# An antibody Fv against Arabidopsis CKS2

The target is cyclin-dependent kinases regulatory subunit 2 (CKS2) from Arabidopsis thaliana. The site spans two helices, nearby loops and strand residues, with many charged and polar side chains.

Target sequence: MGQIQYSDKYFDDTFEYRHVVLPPEVAKLLPKNRILSESEWRAIGVQQSRGWVHYAIHRPEPHIMLFRRPLNYQQEHQAQIAK

Starting design: VH: EVQLVESGGGLVQPGGSLRLSCAASGFTFSYFYMNWVRQAPGKGLEWVGEIKSKAENYTTHYAESVKGRFTISRDDSKNSLYLQMNSLKTEDTAVYYCARNPFPTVDEDDPEDKEMPWGQGTTVTVSS VL: DIVMTQTPLSLSVTPGQPASISCKSSQSYSPYIANNFLNWVLQKPGQSPQRLIYEASNRDSGVPDRFSGSGSGTDFTLKISRVEAEDVGVYYCMQFLGSMTFGQGTKLEIK

Backbone model:
Amino acid sequence: MGQIQYSDKYFDDTFEYRHVVLPPEVAKLLPKNRILSESEWRAIGVQQSRGWVHYAIHRPEPHIMLFRRPLNYQQEHQAQIAK
Amino acid sequence: EVQLVESGGGLVQPGGSLRLSCAASGFTFSYFYMNWVRQAPGKGLEWVGEIKSKAENYTTHYAESVKGRFTISRDDSKNSLYLQMNSLKTEDTAVYYCARNPFPTVDEDDPEDKEMPWGQGTTVTVSS
Amino acid sequence: DIVMTQTPLSLSVTPGQPASISCKSSQSYSPYIANNFLNWVLQKPGQSPQRLIYEASNRDSGVPDRFSGSGSGTDFTLKISRVEAEDVGVYYCMQFLGSMTFGQGTKLEIK
């Protein structure tokens, strides 16, 4: 039995990124060729903080989920806390 | 400091209506799912319903006991959660709490996302 | 629908003695998600509920290490190694996969 694996983060000018590797038992739960909503990927056991978006499907290895969130999410969070 | 403060409770006759509010502060309200939970006098905790975030299109889910009578809404610009209660019954008498849905996470930078803050509760009494 | 069953429903404990509360879920979850959504909540007299344990075994901030959670699948346990007077209240197991479901509660009293 494998575990859900979380990559290190990587970045461009706008987003931070992570990919999540699903073991076969969890990968079976993935809808075919469809982006999952936050509630959907949380329901299959993917554990990530707020703001992550499943933004693309990795066709060669569909058990690898591709996630990103805006680099400024922490700034929005801090502004909301301050209010 | 994360705070959730419920208001709007009171005495209401069967068949009446009441609107509860929950004011949130100290966190980015728009990212989180919110719940209403109630507790009848001398009884245990009972889930009422959930409203998800804007990213989830504000989808709602309700306990069977309140479905069709209660409506959960939110206003992210006011950091506020609402419970509209219609066709009230005596069995709806309870303390009503709002609670934030926690996010299980492997992310170390956002430890607060795992927390599940609760409000202090507001009392609804449905009586003839 | 999911039912969370707690045993016992009432405990009376001498200060300093251990206590143990069991919670059983009517629905079997996959091993990848079962623990993620299992919580223990304490409601002290006259107070709102507060979470003690999340993801079956992790203590919330400020929760004394005499509290421990364990279990997986359908069977979960909360243990208090040495009960203190401040531990009085009602303990609920709760899960939030889909809906949020509470056990019946276990009332802990001091003898």

Both the structures and the shifts in binding described here are computed, not measured. Numbering is sequential along each chain; binder residues are marked VH or VL, and unmarked residues belong to the target. Each mutant is built from and compared with the reference, the best design so far.

## The central loop and flanking helices

Is binding preserved with VH Gly26Val, Tyr31Ser, Thr105Glu and Asp113Gln?

Prediction: No, it is greatly reduced, and the starting design stays the reference. There, VH Tyr31 lies against Arg50 and Gly51, VH Thr105 hydrogen-bonds to Ser49, and VH Asp113 forms a salt bridge with Arg50. The mutant cannot be placed reliably, perhaps because several holds on this central loop are disturbed together.

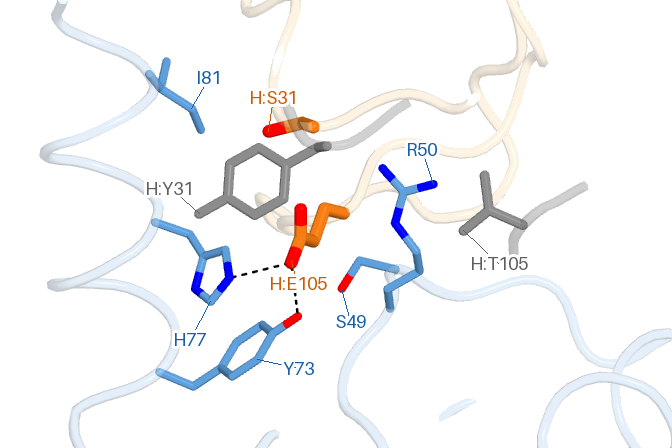
VH Thr105Glu and Tyr31Ser near Ser49, Arg50 and Tyr73, with the reference overlaid on the mutant's pose, old side chains gray, new ones orange and target residues blue. The close-ups each come from a single predicted structure, whose polar contacts are dashed; the text goes by what most predictions agree on, which may be fewer bonds.

True or false: relative to the reference, would VH Ser30Arg and Tyr33Phe favor binding?

Prediction: True, slightly, and both are carried forward. VH Ser30 has no lasting contact, whereas the longer, positive arginine reaches Glu76 and forms a salt bridge. VH Phe33 trades the tyrosine's hydrogen bond to Glu38 for packing. The new charge pair may explain the gain, though neither change is tested alone.

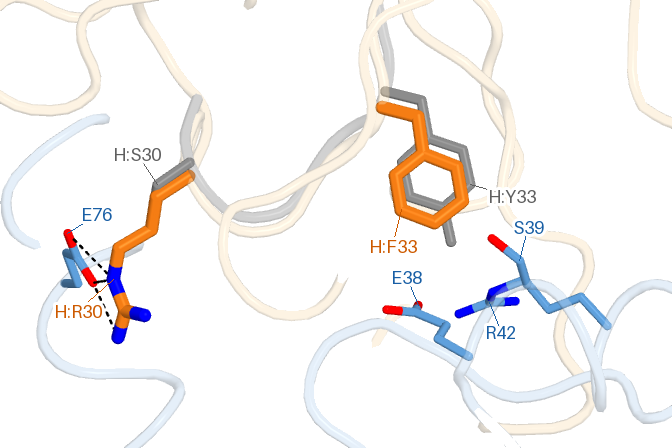
VH Tyr33Phe and Ser30Arg with Glu38, Ser39, Arg42 and Glu76.

## The VL edge

Do VL Tyr32Phe and Phe37Tyr hurt or help binding?

Prediction: They hurt, so the reference stands. Without its hydroxyl, the VL 32 ring moves from Glu25 and Val26 to Ile4 and Gly45. The VL 37 ring leaves Ala43 and hydrogen-bonds to the Arg42 backbone. Some VH packing against Glu76 and Ser39 disappears, but the contacts do not clearly explain the decline.

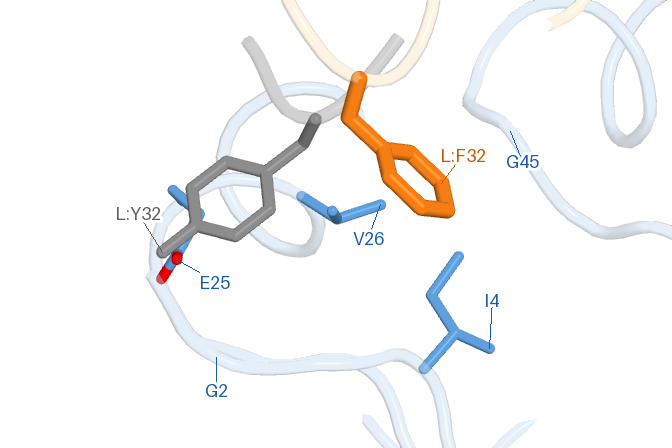
VL Tyr32Phe with Ile4, Glu25, Val26 and Gly45.

## CDR-H3 and the neighboring VH loops

Do VH Thr105Asn and Val106Met weaken the interaction?

Prediction: Yes, greatly, and both are dropped. VH Met106 keeps the valine's contact with Tyr6 and its backbone bond to Gln47. VH Asn105 still rests against Gln48 and Ser49 but lacks the threonine's hydrogen bonds to Ser49. Losing that well-placed hydroxyl is a plausible cause, although methionine's extra length may also matter.

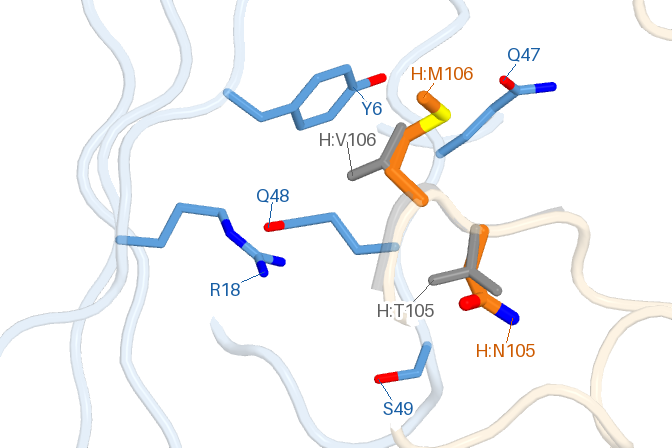
VH Thr105Asn and Val106Met with Tyr6, Gln47, Gln48 and Ser49.

With VH Thr28Leu, Glu56Tyr, Asp109Gln and Glu112Tyr, is binding tightened or loosened?

Prediction: Much loosened, by the look of it, and the reference is kept. In it, VH Thr28 touches Glu76, VH Glu56 hydrogen-bonds to the backbone of Glu38 and Ser39, VH Asp109 pairs with Lys9, and VH Glu112 pairs with Arg50. The mutant has no dependable pose, possibly because so many acidic groups go at once.

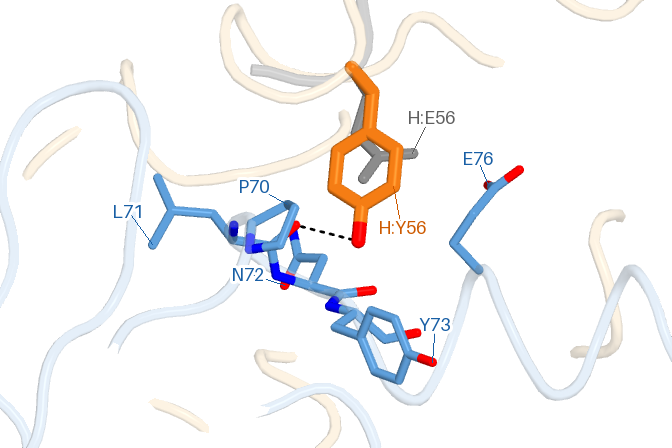
VH Glu56Tyr near Pro70, Leu71 and Tyr73, with the reference overlaid on the mutant's pose.

Would you say VH Phe27Gln, Val106Gln, Asp109Glu and Glu112Arg weaken or strengthen the grip?

Prediction: They weaken it sharply and are discarded. VH Gln27 stays marginal, like the phenylalanine, and VH Gln106 adds a hydrogen bond to Gln47. However, VH Glu109 loses the bridge to Lys9, and VH Arg112 abandons Arg50 and His77 for Ile81. Replacing a partner of Arg50 with a like charge probably contributes.

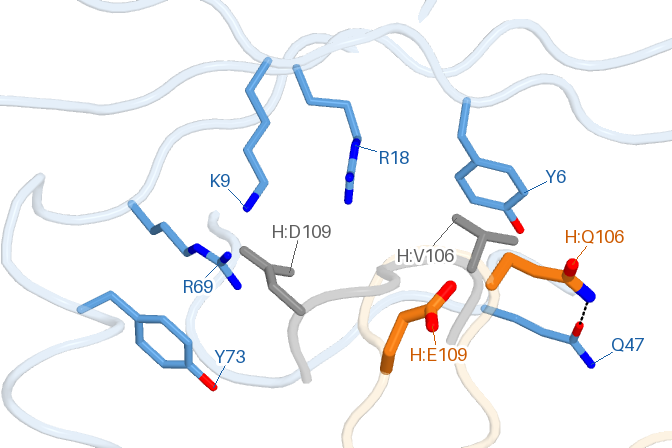
VH Val106Gln and Asp109Glu with Tyr6, Lys9, Arg18 and Gln47.

Does binding survive intact with VH Thr28Tyr, Phe103Trp, Asp107Ser and Glu112Gln?

Prediction: No, it falls steeply, and the reference stays. VH Tyr28 gains broad contact around Gln74 and Gln78, while VH Trp103 keeps Arg42 but loses Arg50. VH Ser107 gives up the aspartate's bonds to Lys9, Arg18, Ser49 and Trp52, and VH Gln112 releases Arg50 and His77. Extra contact at the rim apparently cannot repay these central losses.

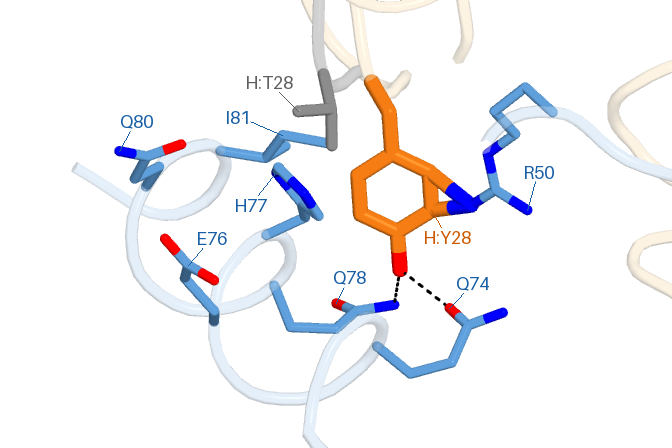
VH Thr28Tyr with Arg50, Gln74, His77, Gln78 and Ile81.

True or false: would VH Phe32Tyr and Ser53Arg favor binding?

Prediction: False; they strongly disfavor it and are not kept. VH Tyr32 adds a hydrogen bond to the ring's packing against Arg50, and VH Arg53 turns a glancing contact with Glu38 into a salt bridge. Meanwhile, VH Arg30 loses its bridge to Glu76. Accommodating the new bonds may shift CDR-H1 unfavorably.

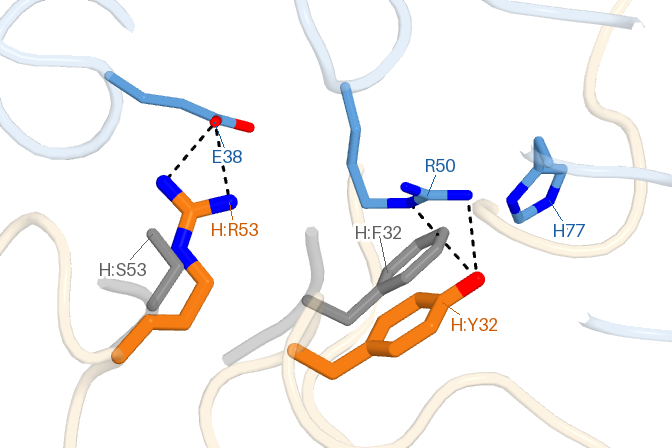
VH Phe32Tyr and Ser53Arg with Glu38, Arg50 and His77.

## The Glu38 helix and the loops around it

Do VH Arg30Ser, Glu56Asp and Asp113Glu, together with VL Asn36Ala, hurt or help?

Prediction: They hurt badly, leaving the reference in place. No trustworthy pose emerges, so only the old contacts offer clues. Serine cannot reproduce the VH Arg30 bridge to Glu76, and a longer acid at VH 113 may fit Arg50 poorly. VH Glu56 holds Glu38 and Ser39, and VL Asn36 only brushes Gly45 and Gln47; the separate effects are unknown.

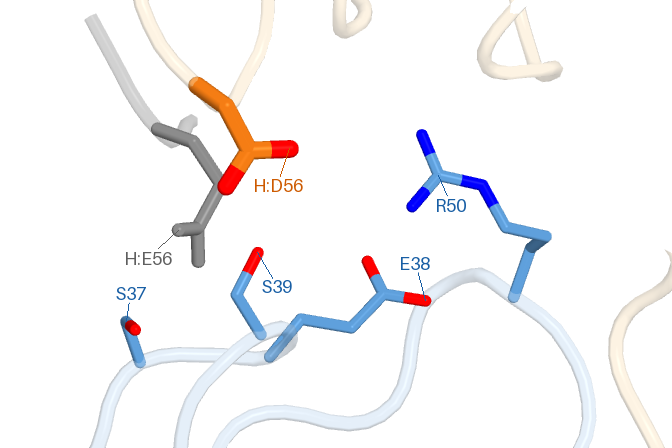
VH Glu56Asp with Ser37, Glu38, Ser39 and Arg50.

Does combining VH Glu56Asp with VL Tyr32Phe and Asn36Leu weaken the interaction?

Prediction: No, it tightens, and this mutant becomes the reference. VH Asp56 keeps the glutamate's hydrogen bonds and adds Ser37; a short carboxylate suits the exposed backbone amides at a helix's start. VL Leu36 settles against Gly45 and Gln47, which asparagine only grazes, and VL Phe32 again moves to Ile4 and Gly45. Two of these changes also occur in earlier losing mutants, so context appears to matter.

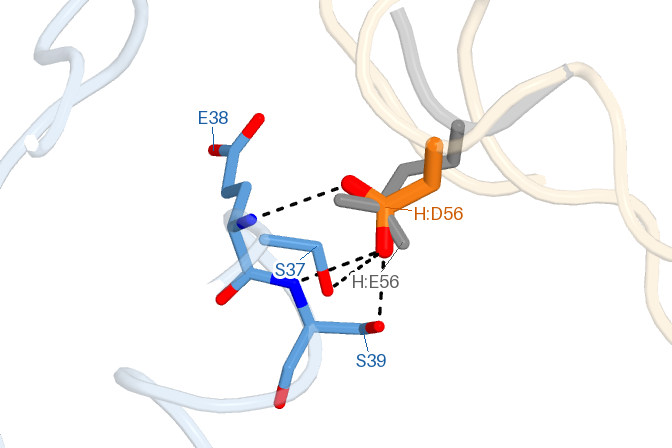
VH Glu56Asp with Ser37, Glu38 and Ser39.

With VH Phe33Tyr, Lys52Phe and Phe103Leu, is binding tighter or looser?

Prediction: Seemingly neither, so the reference is unchanged. VH Tyr33 exchanges packing against Glu38 for a bond to the Ser39 backbone. VH Phe52 still touches Ser39, and VH Leu103 still meets Arg42 and Arg50, suggesting that an aromatic ring is optional there. Elsewhere, VH Asp109 loses its bridge to Lys9 without net cost.

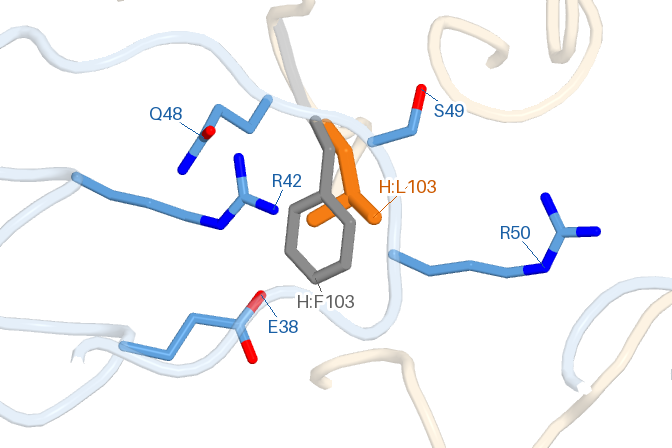
VH Phe103Leu with Arg42, Gln48 and Arg50.

Would you expect VH Thr28Ser with VL Phe32Tyr and Phe96Asp to weaken or strengthen the grip?

Prediction: Neither; it is essentially unchanged, and the reference stays. VH Ser28 retains the threonine's bond to the His77 backbone. VL Tyr32 leaves Ile4 and Gly45 for Met1, Val26 and Leu29, and bonds to the Ile44 backbone. VL 96 has no steady contact either way. Gains and losses, including the broken bridge from VH Glu112 to Arg50, seem to balance.

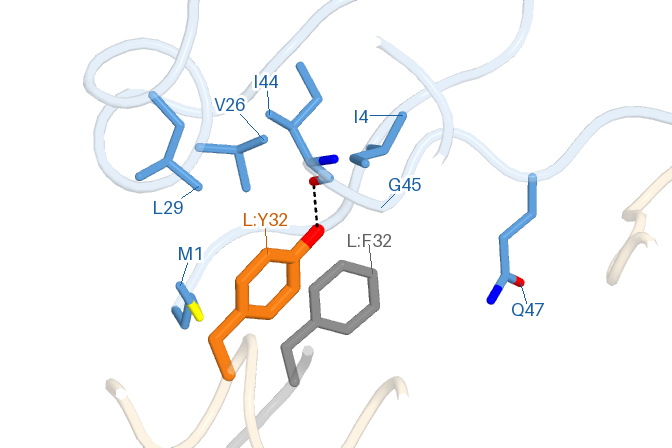
VL Phe32Tyr with Met1, Ile4, Val26, Leu29 and Ile44.

## The center and rim of the site

Is binding preserved with VH Arg30Asn, Thr105Trp, Val106Tyr and Asp113Glu?

Prediction: No, it is far weaker, and the changes are dropped. The mutant cannot be positioned with confidence. In the reference, VH Thr105 and VH Val106 lie close along Gln47 to Ser49, where large rings may not fit. The salt-bridge partners of Glu76 and Arg50 are altered too.

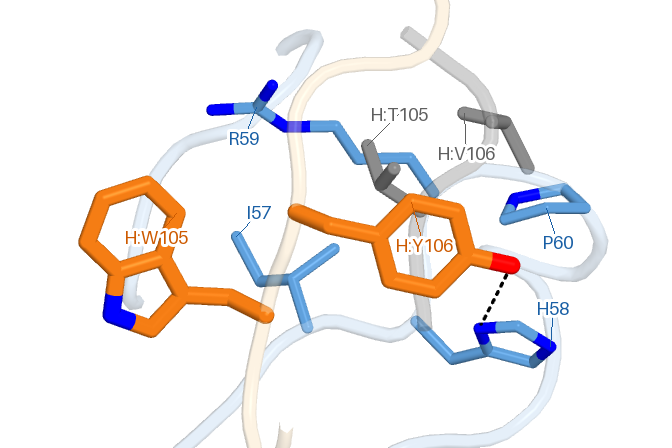
VH Val106Tyr and Thr105Trp near Ile57, His58 and Arg59, with the reference overlaid on the mutant's pose.

True or false: would VH Asp56Lys, Pro104Leu and Glu112Tyr favor binding?

Prediction: False; they heavily disfavor it, and the reference holds. The new pose is too uncertain to interpret. Lysine is probably a poor match for the backbone amides that VH Asp56 engages, and tyrosine cannot form the VH Glu112 salt bridge to Arg50. Removing VH Pro104 may also loosen the backbone that pairs with Gln48.

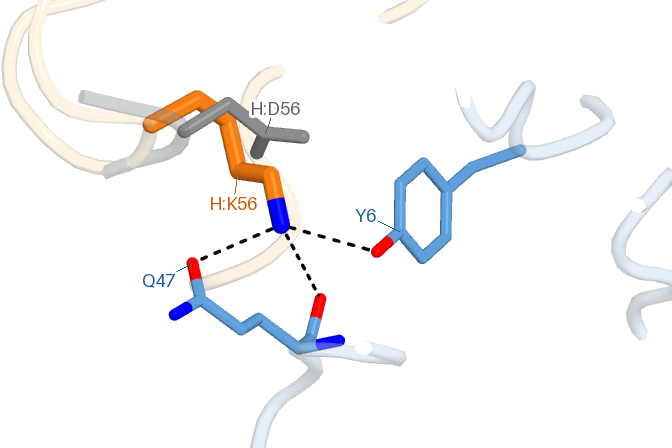
VH Asp56Lys near Tyr6 and Gln47, with the reference overlaid on the mutant's pose.

Do VH Thr28Ser, Ala55Ser and Asn57Ser, together with VL Phe37Tyr, hurt or help?

Prediction: They help slightly and are carried forward. Added hydroxyls turn faint contacts into hydrogen bonds, from VH Ser55 to Glu38 and from VL Tyr37 to the Arg42 backbone. VH Ser28 keeps its position's bond to His77, and VH 57 remains without a steady partner. The new bonds plausibly supply the gain, though none is isolated.

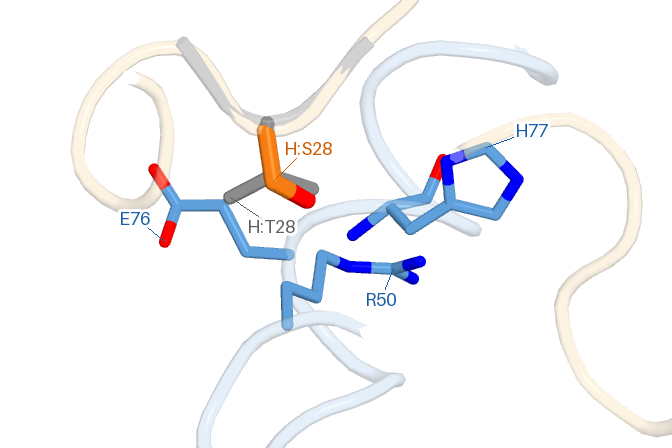
VH Thr28Ser with Arg50, Glu76 and His77.

Do VH Arg30His, Tyr31Gln and Phe103His weaken the interaction?

Prediction: Yes, severely, and none is kept. The mutant finds no convincing placement. Histidine, shorter and mostly neutral, is unlikely to replace the VH Arg30 bridge to Glu76. More polar side chains may also spoil the packing of VH Tyr31 and VH Phe103 around Arg50.

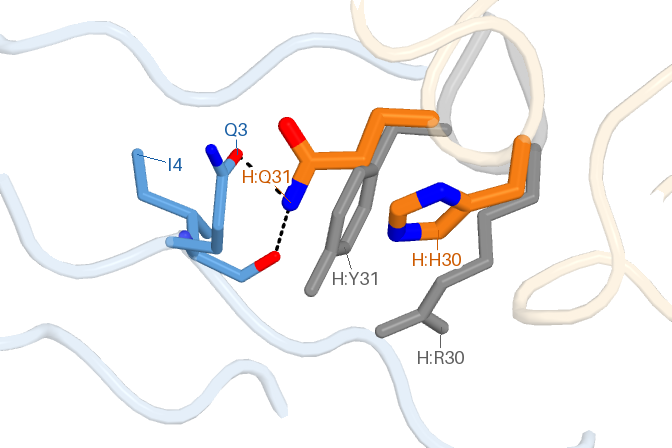
VH Tyr31Gln and Arg30His near Gln3 and Ile4, with the reference overlaid on the mutant's pose.

## The whole interface

The best design combines VH Thr28Ser, Ser30Arg, Tyr33Phe, Ala55Ser, Glu56Asp and Asn57Ser with VL Tyr32Phe, Asn36Leu and Phe37Tyr. It is predicted to bind far better than the start, with a confidently modelled interface.

Final design: VH: EVQLVESGGGLVQPGGSLRLSCAASGFSFRYFFMNWVRQAPGKGLEWVGEIKSKSDSYTTHYAESVKGRFTISRDDSKNSLYLQMNSLKTEDTAVYYCARNPFPTVDEDDPEDKEMPWGQGTTVTVSS VL: DIVMTQTPLSLSVTPGQPASISCKSSQSYSPFIANLYLNWVLQKPGQSPQRLIYEASNRDSGVPDRFSGSGSGTDFTLKISRVEAEDVGVYYCMQFLGSMTFGQGTKLEIK

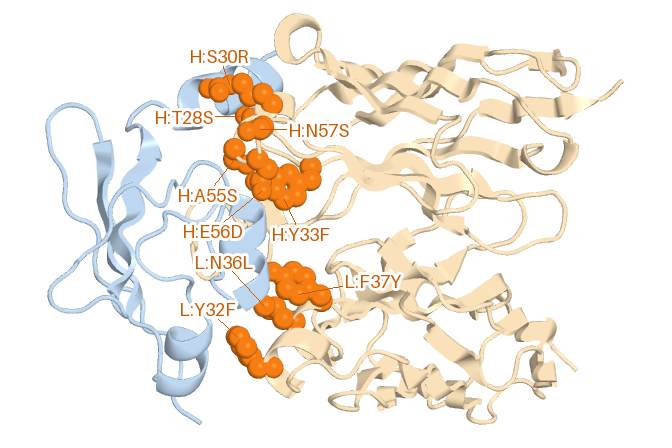
The final complex, with the target pale blue, the binder pale orange and side chains that differ from the start as orange spheres.

The predictions favor an acidic CDR-H3 fitted closely along Gln47 to Arg50. VH Pro104, VH Thr105 and VH Val106 bond to that loop's backbone. VH Asp107 pairs with Arg18, VH Asp110 with Arg50 and Arg69, and VH Glu112 and VH Asp113 with Arg50. Aromatic rings at VH 31 and 32, and phenylalanine or leucine at VH 103, pack around the same arginine.

Around this center, they favor arginine at VH 30 for Glu76, aspartate at VH 56 for the helix start, leucine at VL 36, and hydroxyls at VH 55 and VL 37. These preferences come from combinations: VL Phe32 and VL Tyr37 lower predicted binding as a pair in an earlier background, yet both belong to the best design.

The predictions disfavor combinations that strip or reverse CDR-H3's negative charges, enlarge VH 105 and 106, or gain new bonds at the expense of established ones.